The target is the PTS EIIA type-4 domain-containing protein from Lactobacillaceae.

Target sequence: MLAIIVTGHGEFTRGILQSAEMIFGKAQKVMAVTLGPNESVEDLVNHYRVAIQSMQPVSELLFLVDLWGGAPFNAAQQVVAQAPEKYGLIAGLNLPMLIEALTIQDQPLELVVPHLVRAAQGGVRHLDLSAQDDDED

Starting minibinder: GEEEELRELRAWEEAILAELREDALELRRMVDKELRAEGASEEEIDEVRRQIREMYIVVVLIIRRRFRRMRREVTGDEGEDDDDQ

Predicted structure:
């Protein structure tokens, strides 16, 4: 079973997880681990390691991060770098992505990641008045 | 009874939405601080604020839809799926 850490700034991502659990039911091997307003990236990395220990045995792990490039992203990236074939990271968390992750948590990480990226993108659409982003590689 | 259960559901919904709003404001404040410390432009900051607002709105709508469904289940109107009135 894939372990999942939902992470981000403050308590917002914890609220998203609570909402997903209202819909899907309480999930196993899923934890919200968030950056407090007075915490450092190093503090958050330590929180991730504690969370991973509490979820053992963990064979594969996926971070779902609020925003690309922020402090939680950088902290999660440090942990992923230690086990890049077994740990993954997706940024741009939304509620559809998280709900979908809970339904396919029994699948291997390599299948889950591209599926969740597609589900998140498919759940967020805008009227694109510029053609440059439609299908660029 | 039914009336008390509906009252409890509305109170629960309001509490969750109030907490979510405060958490979204905290997220925006923390991200604003990080982006400014990294020298982000006002345009970049505004784009991330829009992203945060969109995430928040989607979560609010889904929570409200779920609570409407739960209230329908209490009143016995549970045969209707997709009814969000």
């Amino acid at each position: 079973m894939l372990a999942i850490i939902v992470t981000g700034h403050g308590e917002f991502t914890r609220g998203i997880l609570q909402s997903a659990e209202m819909i899907f039911g309480k999930a196993q091997k899923v934890m919200a681990v968030t950056l407090g307003p007075n915490e450092s990236v190093e503090d958050l990395v330590n929180h991730y390691r504690v969370a991973i220990q509490s979820m053992q045995p963990v064979s594969e792990l996926l971070f779902l991060v609020d925003l690309w490039g922020g402090a939680p992203f950088n902290a999660a990236q440090q942990v992923v770098a230690q086990a890049p074939e077994k740990y993954g990271l997706i940024a741009g968390l939304n509620l559809p992505m998280l709900i979908e992750a809970l339904t396919i948590q029994d699948q291997p990480l390599e299948l889950v990641v591209p599926h969740l990226v597609r589900a998140a993108q498919g759940g967020v659409r805008h009227l694109d008045l510029s053609a440059q982003d439609d299908d660029e590689d | 009874g039914e009336e008390e259960e509906l009252r409890e559901l509305r109170a629960w919904e309001e509490a969750i939405l109030a907490e979510l709003r405060e958490d979204a404001l905290e997220l925006r404040r923390m991200v604003d601080k990080e982006l400014r410390a990294e020298g982000a432009s006002e345009e970049e900051i505004d784009e991330v604020r829009r992203q945060i607002r969109e995430m928040y709105i989607v979560v609010v709508l889904i929570i409200r839809r779920r609570f409407r469904r739960m209230r329908r289940e209490v009143t016995g109107d549970e045969g209707e799926d997709d009814d969000d009135q």

Every structure and binding outcome here is a computed prediction, with no lab measurement behind it.

The first step is D23->L, on the binder's first helix, where the aspartate lies against the target's E11 and F12. If this were the only difference from the starting design, would predicted binding stay the same? No, it would decrease. The mutant has no reliable pose on the target, so its contacts can't be read. Leucine is greasy and uncharged, and this spot may need something the acidic group supplies. The starting design stays as the baseline, the best design so far.

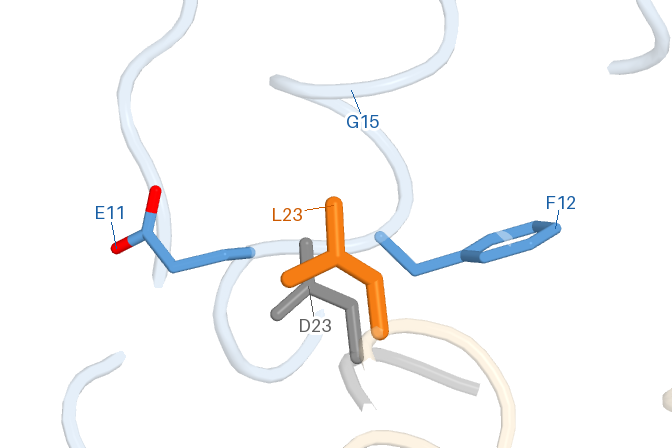
D23->L beside target residues E11, F12 and G15, with the old side chain in gray, the new one in orange and the target's residues in blue. These views use one predicted model apiece and draw its polar contacts as dashes; the text goes by what most predictions agree on, which may be fewer bonds.

On the binder's second helix, M55 touches the target's F12. After M55->N, is the binder expected to attach better than before? No, it attaches less well, and its position on the target becomes uncertain. Asparagine is shorter and more polar than methionine, which probably makes it a poor partner for an aromatic ring. M55 stays.

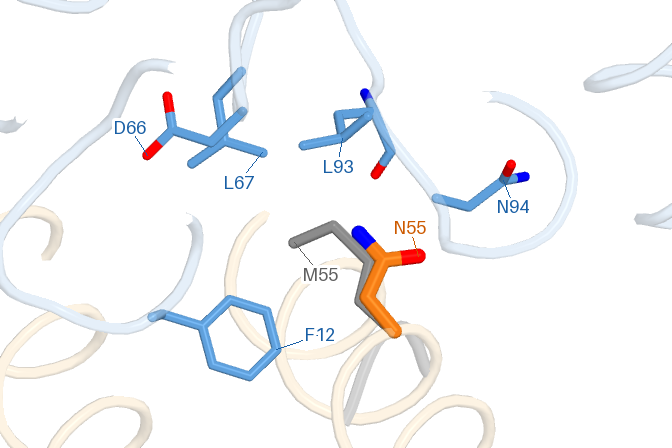
M55->N, overlaid on the baseline's pose, near target residues F12, D66 and L67.

Back at the binder's D23, next to the target's E11 and F12, how does D23->N change predicted binding? It erodes it, again leaving no trustworthy pose. Asparagine has almost the same shape as aspartate but no charge. Since both it and leucine fall short, the charge looks like the important feature.

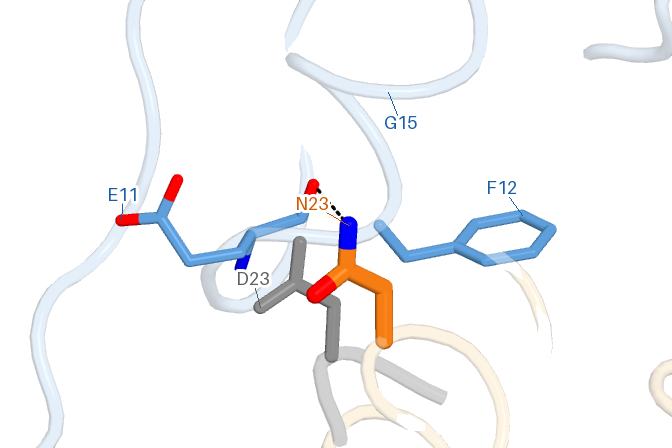
D23->N with target residues E11, F12 and G15.

The binder's I62, on the second helix, rests on the target's L95. Does I62->R strengthen the modelled hold on the target? No, binding gets weaker, and no dependable placement emerges. L95 belongs to a hydrophobic patch with P96 and I99, where arginine's charged tip would likely give up water and find nothing to pair with. The baseline is unchanged.

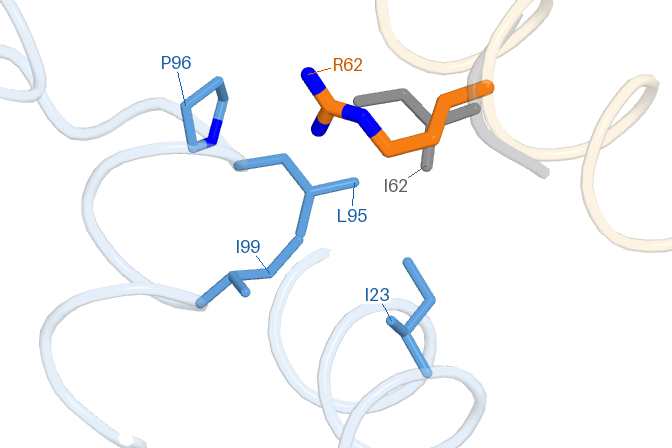
I62->R, overlaid on the baseline's pose, with target residues I23, L95, P96 and I99.

V31, on the binder's first helix, touches two loop residues of the target, H9 and L67. Going by the prediction, is V31->K one to keep or toss? Toss, because binding worsens. With the pose in doubt, the reason is a guess: a long, charged lysine may not fit where a compact valine nestles against a leucine.

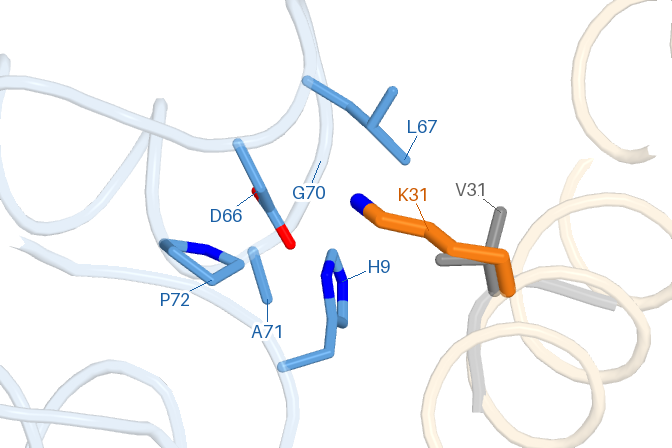
V31->K, overlaid on the baseline's pose, among target residues H9, D66, L67 and A71.

Earlier along that helix, the binder's I16 leans on the target's M22. With I16->V as the only change, would computed binding hold steady? No, it would fall, and the complex is no longer predicted with any certainty. Valine is just one carbon smaller, so perhaps isoleucine's extra reach is what lets it meet M22. Isoleucine remains.

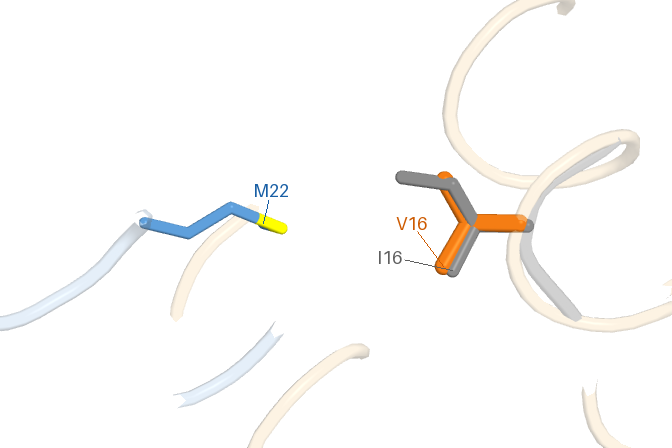
I16->V, overlaid on the baseline's pose, opposite the target's M22.

The binder's E34, late in the first helix, hydrogen bonds to the target's H9 and to the backbone of A71, and also sits against A71. Is the binder predicted to attach better after E34->H? No, it attaches less well, with no convincing pose. A glutamate's two oxygens can accept hydrogen bonds from separate partners, an arrangement that histidine's ring probably can't reproduce. E34 is kept.

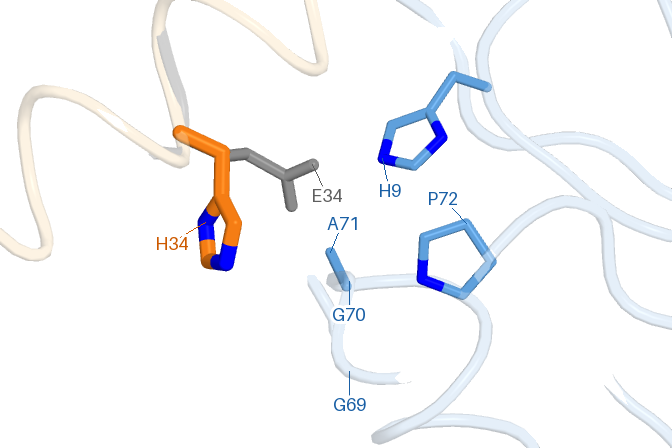
E34->H, overlaid on the baseline's pose, near target residues H9, G70 and A71.

One turn back, the binder's M30 spreads over the target loops at H9, G10, L35, G36 and P37. What does M30->F do to modelled binding? It erodes it, and the binder's placement becomes unreliable. Both side chains are hydrophobic, so shape is the likely issue. Methionine can bend to follow an uneven surface, while a rigid ring cannot. The baseline keeps M30.

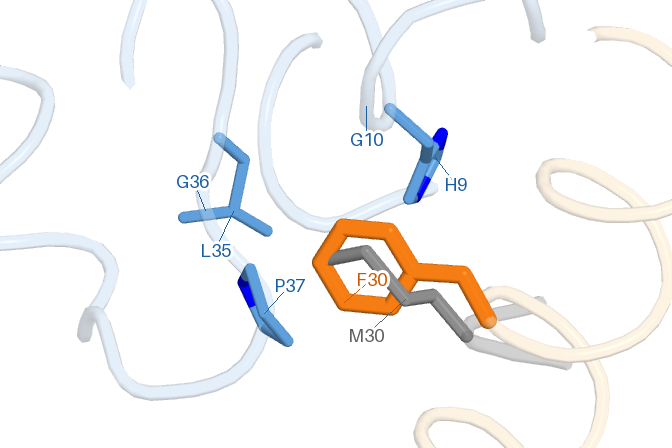
M30->F with target residues H9, G10, L35, G36 and P37.

L27, also on the binder's first helix, contacts the target's H9 and F12. Does L27->M strengthen predicted binding? Yes, and by a wide margin. Methionine gives up H9, keeps F12 and reaches the target's D66 and L67. Elsewhere, the binder's L20 picks up the target's G15. The longer, unbranched side chain seems to fill the space between F12 and that loop, which may seat the whole helix more snugly. This design becomes the baseline.

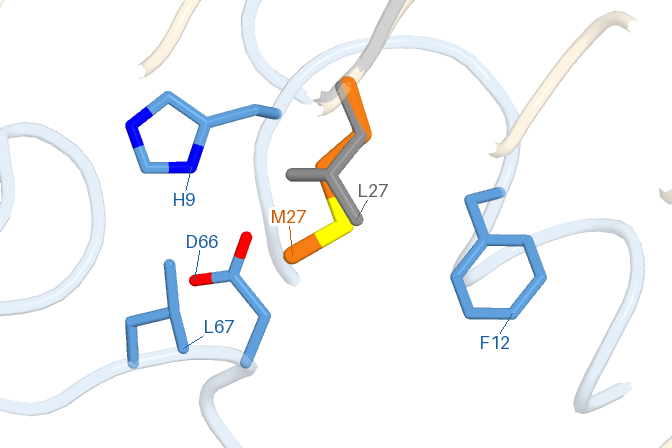
L27->M among target residues H9, F12, D66 and L67.

With M27 in place, the next step returns to the binder's M55 and its contact with the target's F12. On computed binding, should we keep or toss M55->L? Toss, as binding worsens sharply. Leucine still touches F12 and even adds the target's N94, so the contacts alone don't explain the drop. With asparagine also falling short, the site may want methionine's slim, flexible shape as well as its hydrophobicity.

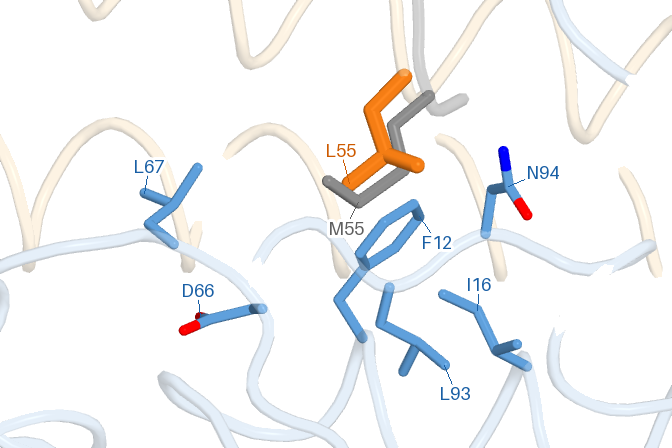
M55->L with target residues F12, D66, L67 and N94.

The binder's D23 still lies against the target's E11 and F12. If D23->W were the only difference from the baseline, would predicted binding remain the same? No, it would decrease greatly, and no credible pose remains. Tryptophan's bulk may crowd the target helix, and like the other replacements here it removes the negative charge. D23 stays.

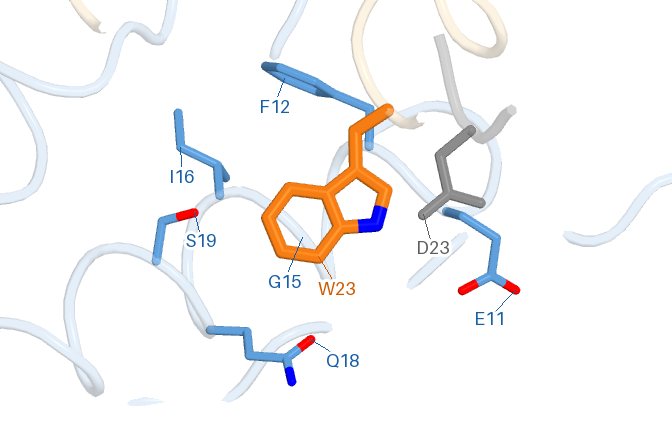
D23->W beside target residues E11, F12, G15 and S19.

D23->N now comes up in the M27 background, replacing the same aspartate next to the target's E11 and F12. Is the binder expected to attach better this time? No, it attaches far less well. Asparagine touches both of those residues, but the binder's L20 loses the target's G15, hinting at a shift in how the helix sits.

Why would an acid be preferred beside a glutamate? E11 starts a target helix, and the exposed backbone NH groups at the start of a helix often favor a nearby negative charge. That could account for leucine, asparagine and tryptophan alike, though the contacts don't establish it. The aspartate is retained.

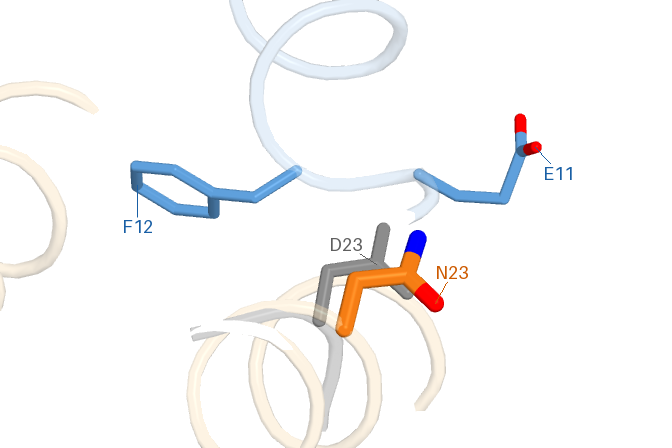
D23->N with target residues E11 and F12.

M55->N also gets a turn in this background, replacing the binder methionine that touches the target's F12. How does it change modelled binding? It erodes it severely, and the pose is again unresolved. The gain from M27 apparently can't make up for a short, polar side chain beside F12, so M55 carries on.

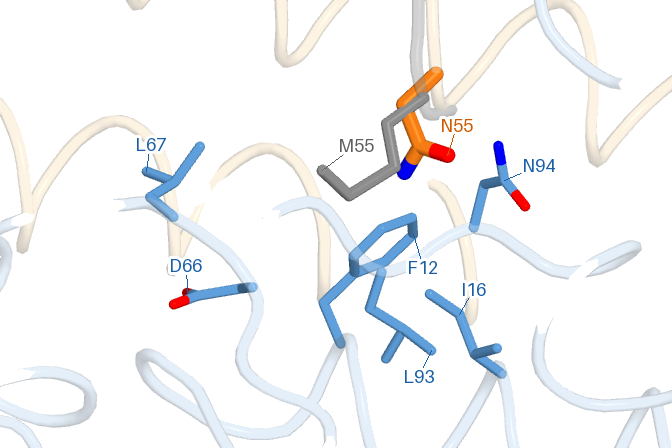
M55->N, overlaid on the baseline's pose, near target residues F12, I16, D66 and N94.

In the current baseline, the binder's I62 touches the target's L95 and P96. Does I62->M strengthen the predicted hold? Yes, it does. Methionine keeps both contacts and extends to the target's I23. Arginine also offered length here, so the patch seems to reward reach only when the side chain stays nonpolar. M62 joins M27 in the baseline.

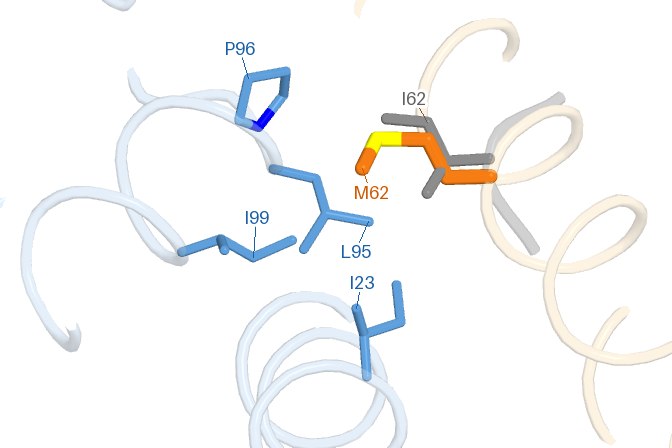
I62->M with target residues I23, L95, P96 and I99.

The binder's M27 sits against the target's F12, D66 and L67. Is M27->Y a keep or a toss for predicted binding? Toss, since binding worsens a great deal and the binder has no well-defined position. Tyrosine's broad ring is probably too much for this space. Methionine outdoes both the shorter, branched leucine and the bulkier tyrosine, which suggests a narrow opening that takes some length to fill.

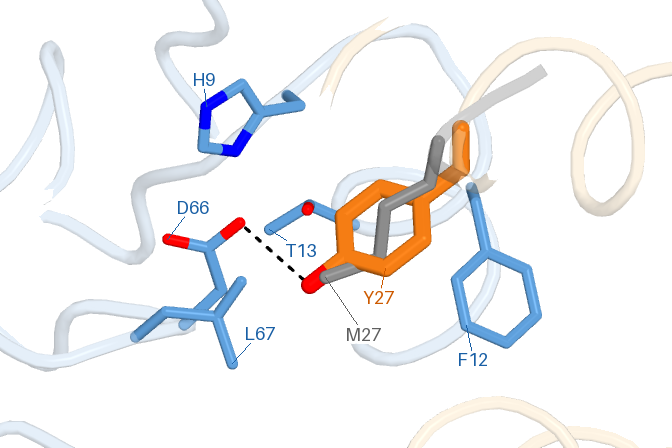
M27->Y among target residues H9, F12, D66 and L67.

Farther along the second helix, the binder's R66 lies against the target's M22 and I23. With R66->E as the only change, would computed binding be the same? No, it would increase. Glutamate touches the same nonpolar residues, so the contacts offer no explanation. One possibility lies within the binder, where this stretch is rich in arginine and an acid could ease repulsion and steady the helix. E66 goes into the baseline alongside M27 and M62.

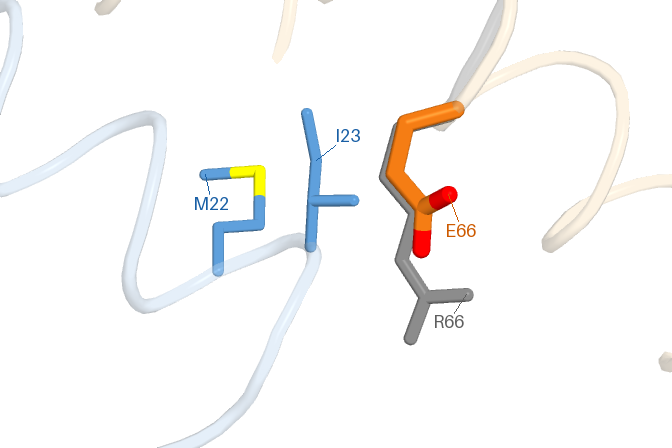
R66->E beside target residues M22 and I23.

On the first helix, the binder's E26 hydrogen bonds to the backbone of the target's E11. After E26->Q, is the binder predicted to attach better? No, about as before. Glutamine makes the same backbone hydrogen bond, so this position seems to need the bond more than the charge, in contrast to the binder's D23. With nothing gained, the baseline keeps E26.

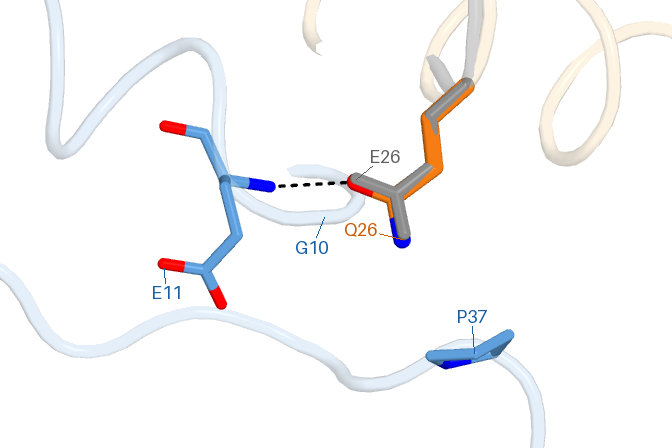
E26->Q with target residues G10, E11 and P37.

The binder's M55 now touches the target's D66 as well as F12. What does M55->K do to predicted binding? It erodes it heavily, leaving no reliable pose. Lysine is long and unbranched like methionine, and might in principle pair with the target's D66, but burying its charge beside F12 probably costs more than that would return. Methionine stays, having outperformed asparagine, leucine and lysine.

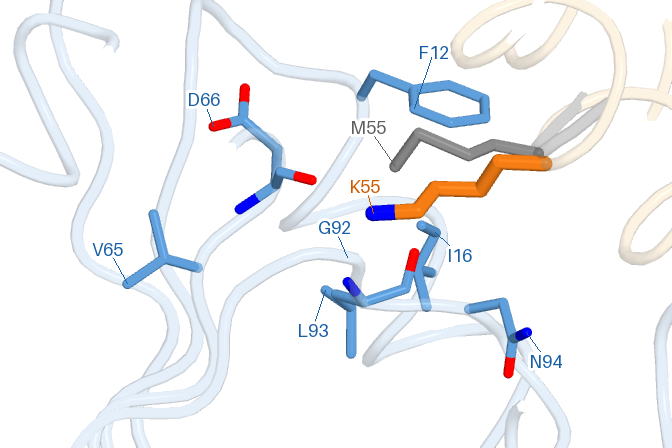
M55->K, overlaid on the baseline's pose, near target residues F12, I16, D66 and N94.

The best design overall carries L27->M, I62->M and R66->E. Its predicted binding is far better than the starting design's, and its interface is modelled with confidence.

Final minibinder: GEEEELRELRAWEEAILAELREDALEMRRMVDKELRAEGASEEEIDEVRRQIREMYIVVVLMIRREFRRMRREVTGDEGEDDDDQ

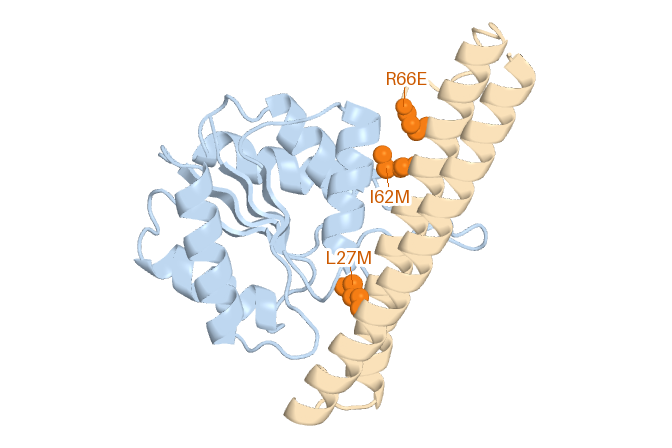
The whole final complex, with the target in pale blue, the binder in pale orange and the side chains that differ from the start as orange spheres.

So what does this target want from a binder? The predictions favor a largely hydrophobic face built around the target's F12, which the binder's L20, A24, M27, M55 and Y56 surround. Methionine is the preferred side chain at binder positions 27 and 55, and at 30, over the loops at the target's H9 and P37. It also does best at 62, on the target's L95 and P96, although its contact with the target's I23 is absent from the final model. A compact valine suits binder position 31, by the target's L67, and isoleucine suits 16, by the target's M22.

Among the binder's polar positions, the predictions favor aspartate at 23 and glutamate at 34, where it hydrogen bonds to the target's H9 and the backbone of A71. Position 26 accepts glutamate or glutamine for its bond to the backbone of the target's E11, and 66 prefers glutamate to arginine.

The changes they disfavor are positive charges at binder positions 31, 55 and 62, aromatic rings at 27 and 30, histidine at 34, and a neutral residue at 23. Even mild-looking swaps, such as valine at 16 or leucine at 55, are predicted to cost binding, so the shape of a hydrophobic side chain appears to matter along with its chemistry.